Designing a minibinder against a SnoaL-like protein

Our target is a SnoaL-like domain-containing protein from Pseudomonadota, or possibly one domain of it. The site spans several strands, their neighboring loops and a little of one helix.

Here is the target: MDKEEIRKIFSLLLVDHNPEEFFKYCTDDVKFILHPKHVAAGIYDKKSIFNLFEHLAKSFPHWSETIEKIYHDKEERIFITVSRGKSSTIQDLWDVHFLYYNEKNKIYRIEERIDTLHLAEGNIGPRI

And here is our starting binder, with 64 residues and two helices at the interface: SREVLEKLKRFFRDKMIEAFRKILNYLDDDGDDDEYAGAVKALAKLYDFYYDKYDKVSEELKKL

Computed backbone of the complex, before any changes:
Amino acid sequence: MDKEEIRKIFSLLLVDHNPEEFFKYCTDDVKFILHPKHVAAGIYDKKSIFNLFEHLAKSFPHWSETIEKIYHDKEERIFITVSRGKSSTIQDLWDVHFLYYNEKNKIYRIEERIDTLHLAEGNIGPRI
Amino acid sequence: SREVLEKLKRFFRDKMIEAFRKILNYLDDDGDDDEYAGAVKALAKLYDFYYDKYDKVSEELKKL
Repeated sequence: MDKEEIRKIFSLLLVDHNPEEFFKYCTDDVKFILHPKHVAAGIYDKKSIFNLFEHLAKSFPHWSETIEKIYHDKEERIFITVSRGKSSTIQDLWDVHFLYYNEKNKIYRIEERIDTLHLAEGNIGPRI
Repeated sequence: SREVLEKLKRFFRDKMIEAFRKILNYLDDDGDDDEYAGAVKALAKLYDFYYDKYDKVSEELKKL
């Protein structure tokens, strides 16, 4: 798996808002770790994160994220993406994702770390 | 004391912000240099470390 493939795959979620298509590239037991151990954070499975994505898509239909940088740790099989989210009221909300994939090129773990200024002010998620 | 805990809370918050901003500084590089993957991973762990400290101080403040 290379950087251009992961950009296309992850954009299914970040740009197209199509979690069902994105899940085809994930293991059945994929885990999402949002904002490591913060207030709105949690460990989500495929079903619970799907419900969250449906809620977010209804609440913030104008949200978009652009992947600005991708780093590839080939030894540990991790892609690290740095993305910029925006909406009509927020210009830049930076987001860092770690995407862990296995030897079959399936994503099994996704960790998110978000711009901490918003976290420190108690503003989480789509307040963007 | 409350004043000491508030100063620590700001310090740990500022360290979290600093770690995240250092990750963003790599955006100014022209290349997709995978050498930076290790540095970005280390900064993410530093972010987690200061977040945990920030969270613990915040819990102590709630007790006051």

All the structures and changes in binding are computational predictions, and none has been checked by measurement. A script picks the substitutions, and each trial builds on, and is compared with, the best design so far. Substitutions are always in the binder, and the partners I name for them belong to the target.

We begin with D32E+V40I. The binder's loop residue D32 touches the target's K3, and V40, in the second helix, rests on Y71 and I80. Our model estimates that the pair boosts binding, so we keep both. E32 forms a salt bridge with R7 and reaches K69 and I70, while I40 retains the valine's partners. Longer reach or fuller hydrophobic packing could explain the gain.

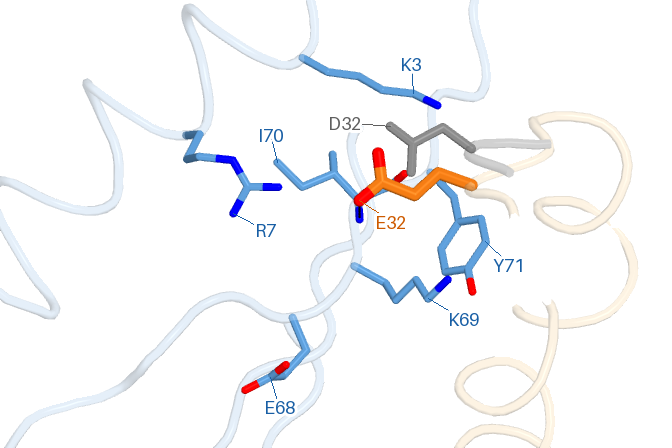
D32E near the target's K3, R7, K69 and I70, with the old side chain gray, the new one orange and target residues blue. The close-ups each come from a single predicted structure, whose polar contacts are dashed; the discussion ignores those that don't recur across predictions.

Trial 2 is A37I, at a second-helix alanine that sits against the target's D73. The result is predicted to outperform the best design so far, and we carry it forward. Isoleucine still meets D73, probably covering more surface. Nearby, the binder's D33 takes over from D34 in bonding to the target's K3 and H72.

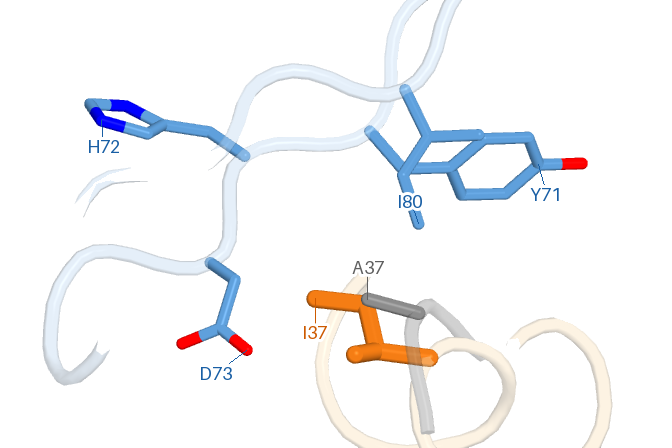
A37I beside the target's Y71, H72, D73 and I80.

Trial 3 is I17S+F20L+L24I+Y51A. In the first helix, I17 touches the target's T116 and L117, F20 covers W94 to V96 and R113 to D115, and L24 meets W94. In the second, Y51 lies along H35 to K37. As a set, these appear in the model to favor binding, and all are kept. S17 hydrogen-bonds to D115 and T116, L20 and I24 hold much the same ground as before, and A51 only grazes P36. Smaller side chains may let the helices settle better, but no single substitution can take the credit.

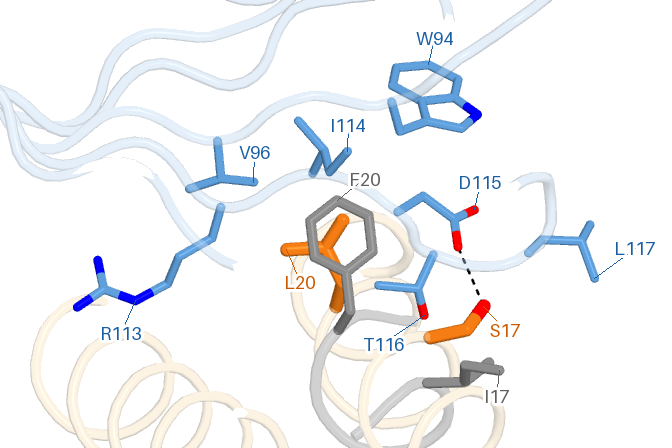
F20L and I17S among the target's W94, V96 and R113 to L117.

Next comes R21K, where the first-helix arginine forms a salt bridge with the target's D115. Predicted binding is about the same, so arginine stays. Lysine makes the same bridge, suggesting that either positive group will serve.

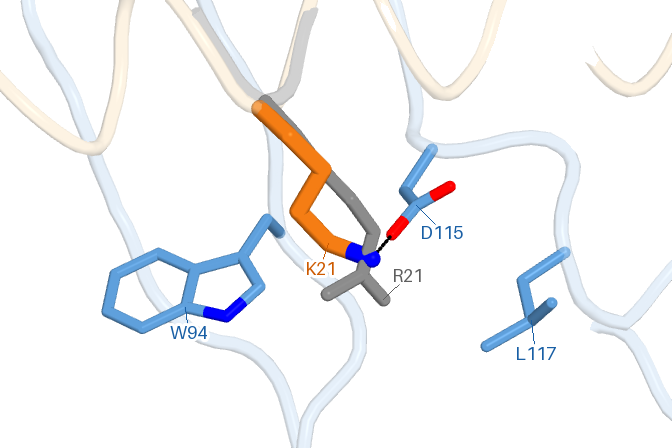
R21K near the target's W94, D115 and L117.

Trial 5 is L20K. The leucine nestles among the target's W94, V96 and R113 to D115. With lysine in place, the modelled target is engaged less well, and we drop the change. K20 keeps only W94 and I114, and the binder's R13 and M16 lose T116. A charge is probably costly in this largely hydrophobic patch.

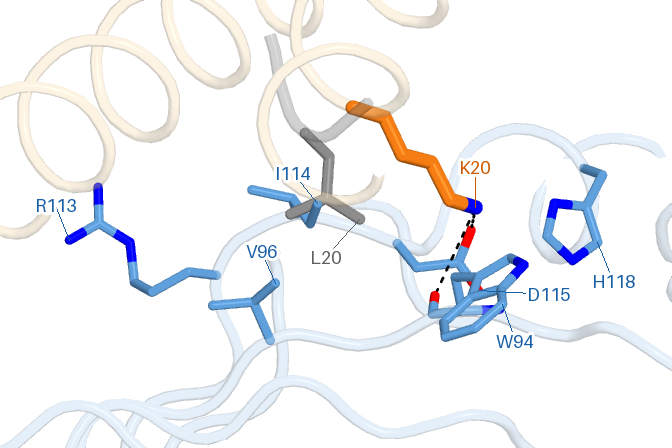
L20K among the target's W94, V96 and R113 to D115.

Trial 6 is L27K+Y47N+Y54D+D55S. L27 ends the first helix against the target's E68, K69, V82 and W94. In the second helix, Y47 lies on R113 and hydrogen-bonds to the I114 backbone, Y54 brushes P36, K37 and L119, and D55 bonds to the K37 backbone. Our model estimates that the set sharply diminishes binding, so it is discarded. No reliable placement emerges, which leaves no new contacts to read. Losing the large side chains at 27 and 47 is a plausible cause.

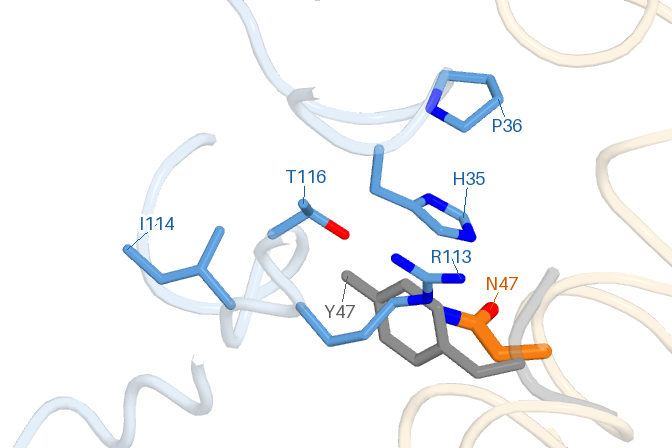
Y47N near the target's H35, R113 and I114.

Trial 7 is R13L+D55L. R13, in the first helix, touches the target's T116 and A120, and D55 holds the K37 backbone. The computed performance roughly matches the best design so far, which stands. L13 keeps the backbone hydrogen bond with T116, while L55 hardly reaches K37. Neither original charge seems essential.

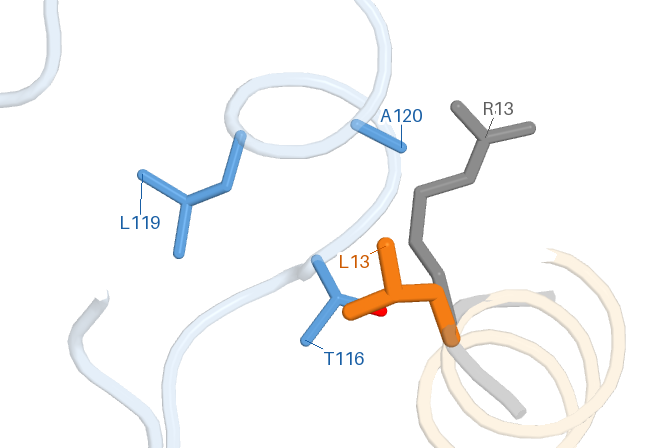
R13L beside the target's T116, L119 and A120.

Trial 8, D55H, changes just that aspartate beside the target's K37. On its own, it appears binding-neutral in the model and is not adopted. Histidine finds no lasting partner, so this contact probably contributes little.

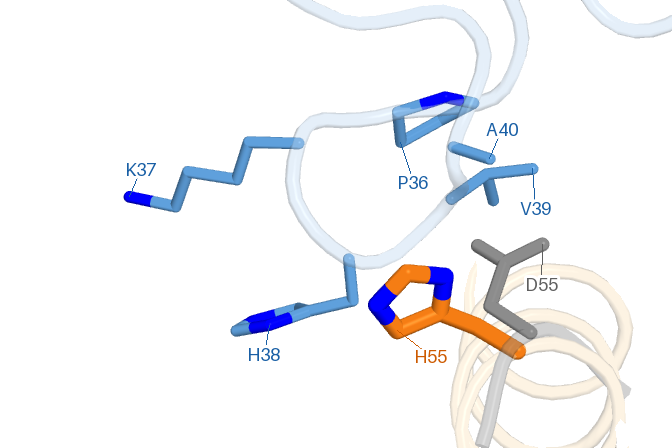
D55H near the target's P36, K37 and H38.

Trial 9, L20Q, returns to the leucine lying on the target's W94, V96 and I114. Relative to the best design so far, the predicted binding is much the same, and leucine stays. Glutamine still touches V96, I114 and D115, and it hydrogen-bonds to the backbones of W94 and R113. Unlike lysine, this neutral side chain may repay its burial with those bonds.

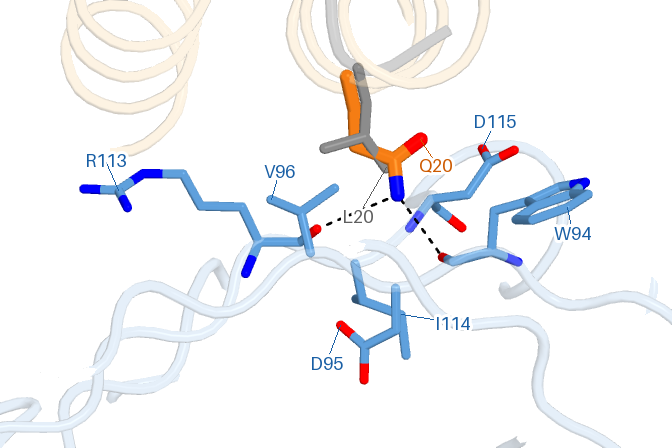
L20Q among the target's W94 to V96 and R113 to D115.

Trial 10 is I24V+L27W+I37T+Y54W. I24 and L27 share the target's W94, with L27 also on E68, K69 and V82. I37 meets D73, and Y54 skims P36, K37 and L119. With these substitutions, predicted engagement is worse, and none is kept. V24 adds V82, T37 adds I80, and W54 rests on H38 and L119, but W27 merely brushes K69. The lost packing at 27 may outweigh those additions.

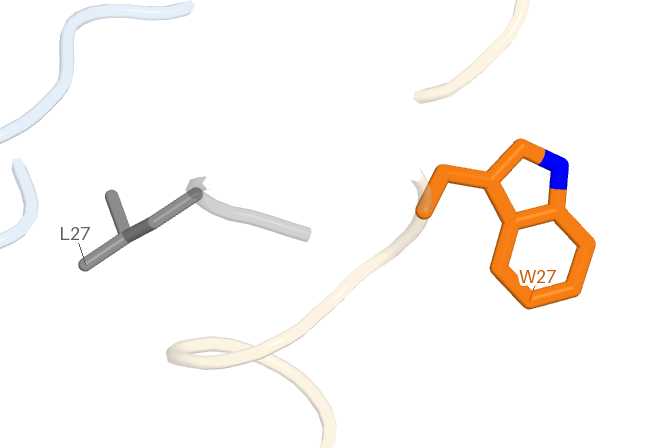
L27W, with the old binder laid onto the new pose and no target residue close enough to be drawn.

Trial 11 is M16E+R21Y. M16, in the first helix, touches the target's P36 and T116, and R21 pairs with D115. Our model estimates little change in binding, so we keep neither. E16 hydrogen-bonds to T116, and Y21 bonds to D115 and leans on W94. These gains may offset the bonds that the binder's R13 and S17 lose to the same loop.

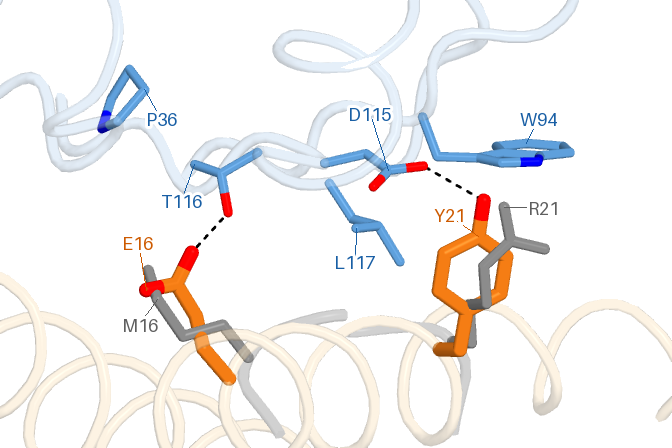
R21Y and M16E near the target's P36, W94, D115 and T116.

Trial 12 is I40F+A44D. I40 sits on the target's Y71 and I80, and A44, a turn along, faces F98 and R113. The pair is predicted to fall far short of the best design so far and is dropped. F40 keeps the same partners. D44 gains a salt bridge with R113, but puts its charge against F98 and near the negative E111. Repulsion, burial of that charge or crowding by phenylalanine could each contribute.

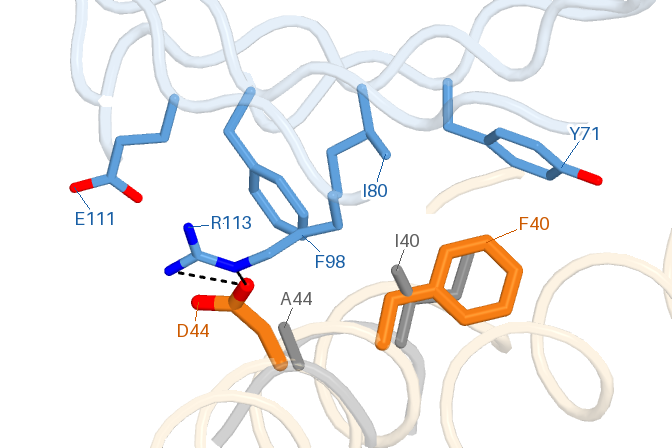
A44D and I40F among the target's Y71, I80, F98, E111 and R113.

Trial 13 is Y36M+Y47I. The binder's Y36, in the second helix, rests on the target's Y71, and Y47 on R113 and I114. Together, the substitutions appear in the model to disfavor binding strongly, and we discard them. M36 still meets Y71. I47 touches H35 and R113 but cannot make the tyrosine's hydrogen bond to I114, and the first helix loses contacts with T116. Either tyrosine, or both, may matter.

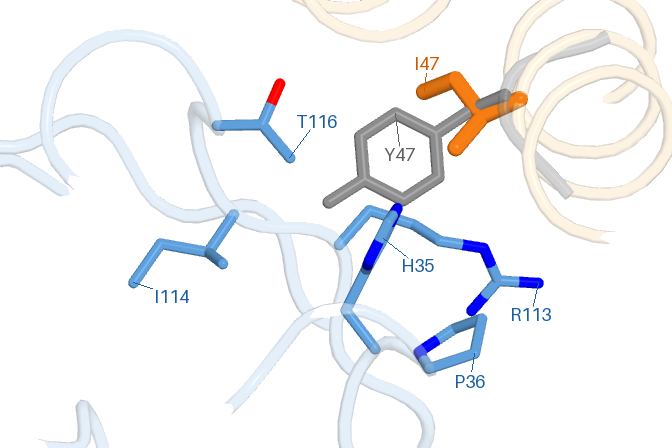
Y47I near the target's H35, R113, I114 and T116.

Trial 14, Y36W, alters only the tyrosine against the target's Y71. The design is expected to bind worse than the best design so far, so tyrosine stays. Tryptophan still touches Y71, and the contacts offer no clear explanation.

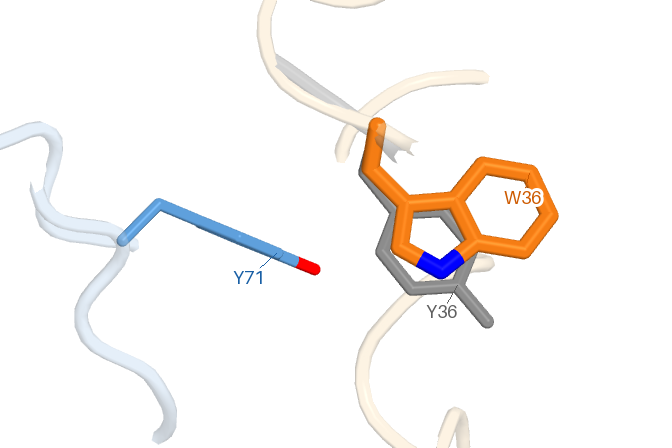
Y36W beside the target's Y71.

Trial 15 is S17K+D33N. S17 hydrogen-bonds to the target's D115 and T116. D33, starting the second helix, pairs with K3, touches Y71 and bonds to the H72 backbone. With both replaced, the modelled target is engaged far less well, and we move on without them. The binder's position is too uncertain to interpret. Asparagine cannot form the salt bridge, and lysine may be too long at 17, but we cannot separate these effects.

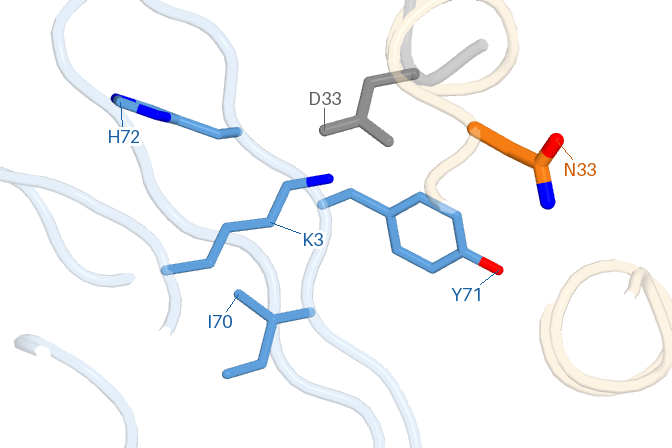
D33N near the target's K3, Y71 and H72.

Trial 16 is M16W+Y26W, both in the first helix. M16 lies on the target's P36 and T116, while Y26 grazes Y71. Our model estimates that the pair weakens binding, so neither is retained. W16 touches K37 and T116, and W26 stays peripheral. The binder's R13 and S17 lose their hydrogen bonds with T116, perhaps because the added bulk shifts the helix.

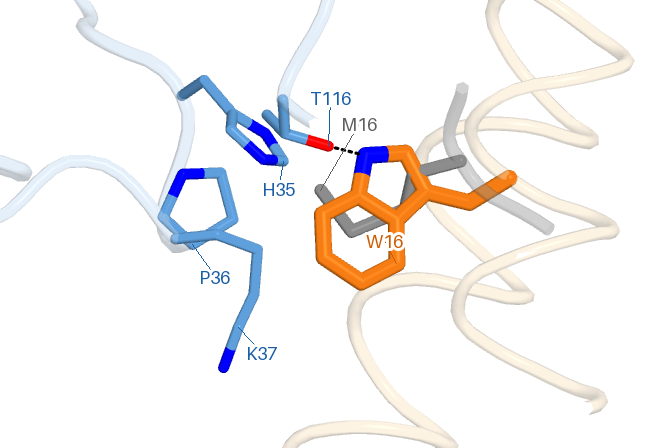
M16W near the target's P36, K37 and T116.

Trial 17 is I40K+D55N. I40 covers the target's Y71 and I80, and D55 touches K37. The predicted performance is far below the best design so far, and the pair is dropped. N55 preserves the K37 contacts, but K40 loses I80, and the binder's L27 slips off E68, K69 and V82. Since position 55 tolerates other changes, lysine on this hydrophobic surface is the likelier cause.

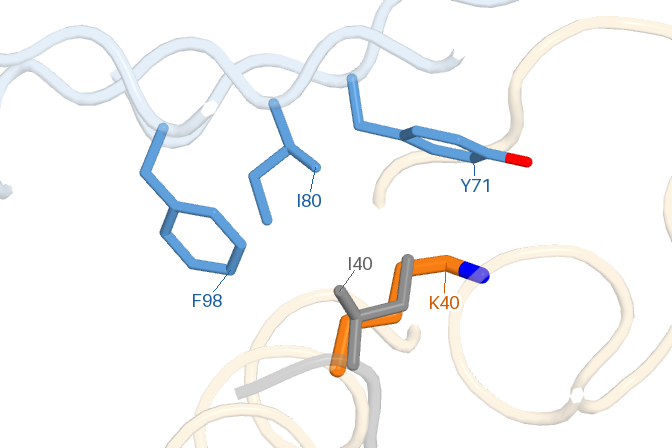
I40K beside the target's Y71, I80 and F98.

Trial 18 is L20M+I37F. L20 occupies the patch around the target's W94 and V96, and I37 sits against D73. As a pair, they appear in the model to disfavor binding and are not kept. M20 loses W94, as lysine and glutamine do not, while F37 still meets D73. That lost contact or a poorly fitting ring could be responsible.

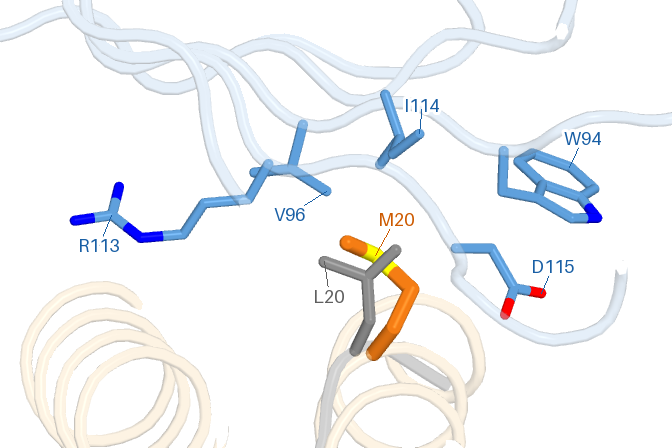
L20M among the target's W94, V96 and R113 to D115.

Trial 19 is R13N+Y47A. R13 touches the target's T116 and A120, and Y47 holds R113 and I114. Relative to the best design so far, predicted binding is worse, so both originals stay. N13 hydrogen-bonds to K37 and T116, but A47 only brushes H35, and the binder's L20 loses V96. Since position 13 accepts leucine in trial 7, the missing tyrosine is the stronger suspect.

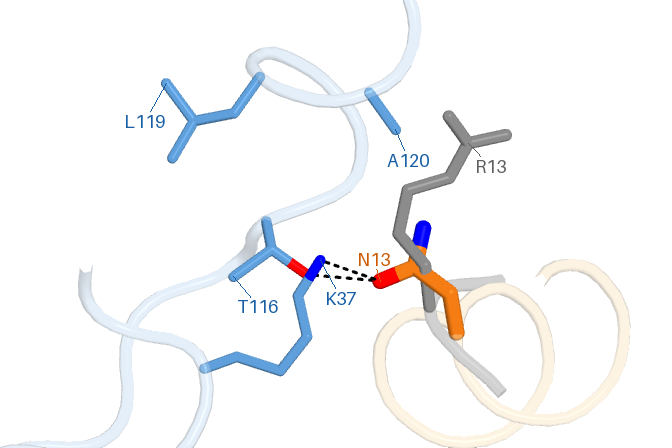
R13N near the target's K37, T116 and A120.

The overall best is therefore the design from trial 3, carrying I17S+F20L+L24I+D32E+A37I+V40I+Y51A. It is predicted to bind far better than the start, with a confidently modelled interface, although the early contacts of its E32 do not persist there.

Here is its sequence: SREVLEKLKRFFRDKMSEALRKIINYLDDDGEDDEYIGAIKALAKLYDFYADKYDKVSEELKKL

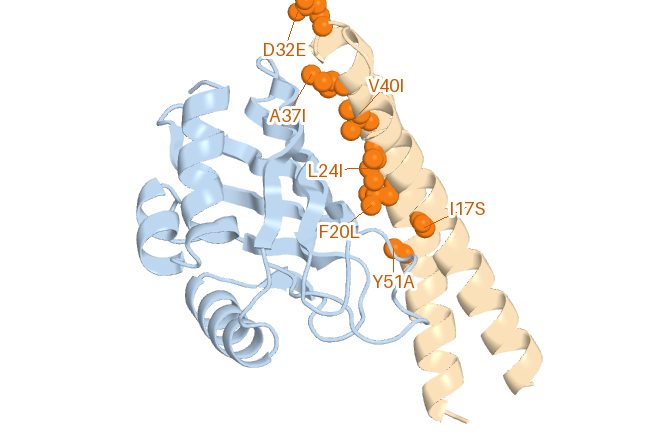
The final complex, with the target pale blue, the binder pale orange and side chains that differ from the start as orange spheres.

So what does this target want? The predictions favor moderately sized hydrophobic side chains on its strands: binder L20, I24 and L27 around the target's W94, I37 against D73, and I40 on Y71 and I80. Neutral glutamine also serves at 20. They favor tyrosine at binder position 36, against Y71, and at 47, against R113 and I114, though 47 is only ever changed alongside other positions.

Around that core, the favored design keeps a small A44 facing the target's F98, a serine at 17 bonding to D115 and T116, and salt bridges from binder D33, K41 and D48 to target K3, D73 and R113. Binder positions 13, 21 and 55 look more forgiving. The predictions argue against lysine at 20 and tryptophan at 36 and, less directly, against charge at 40 or 44, extra bulk at 16, 27, 37 or 40, and giving up Y47.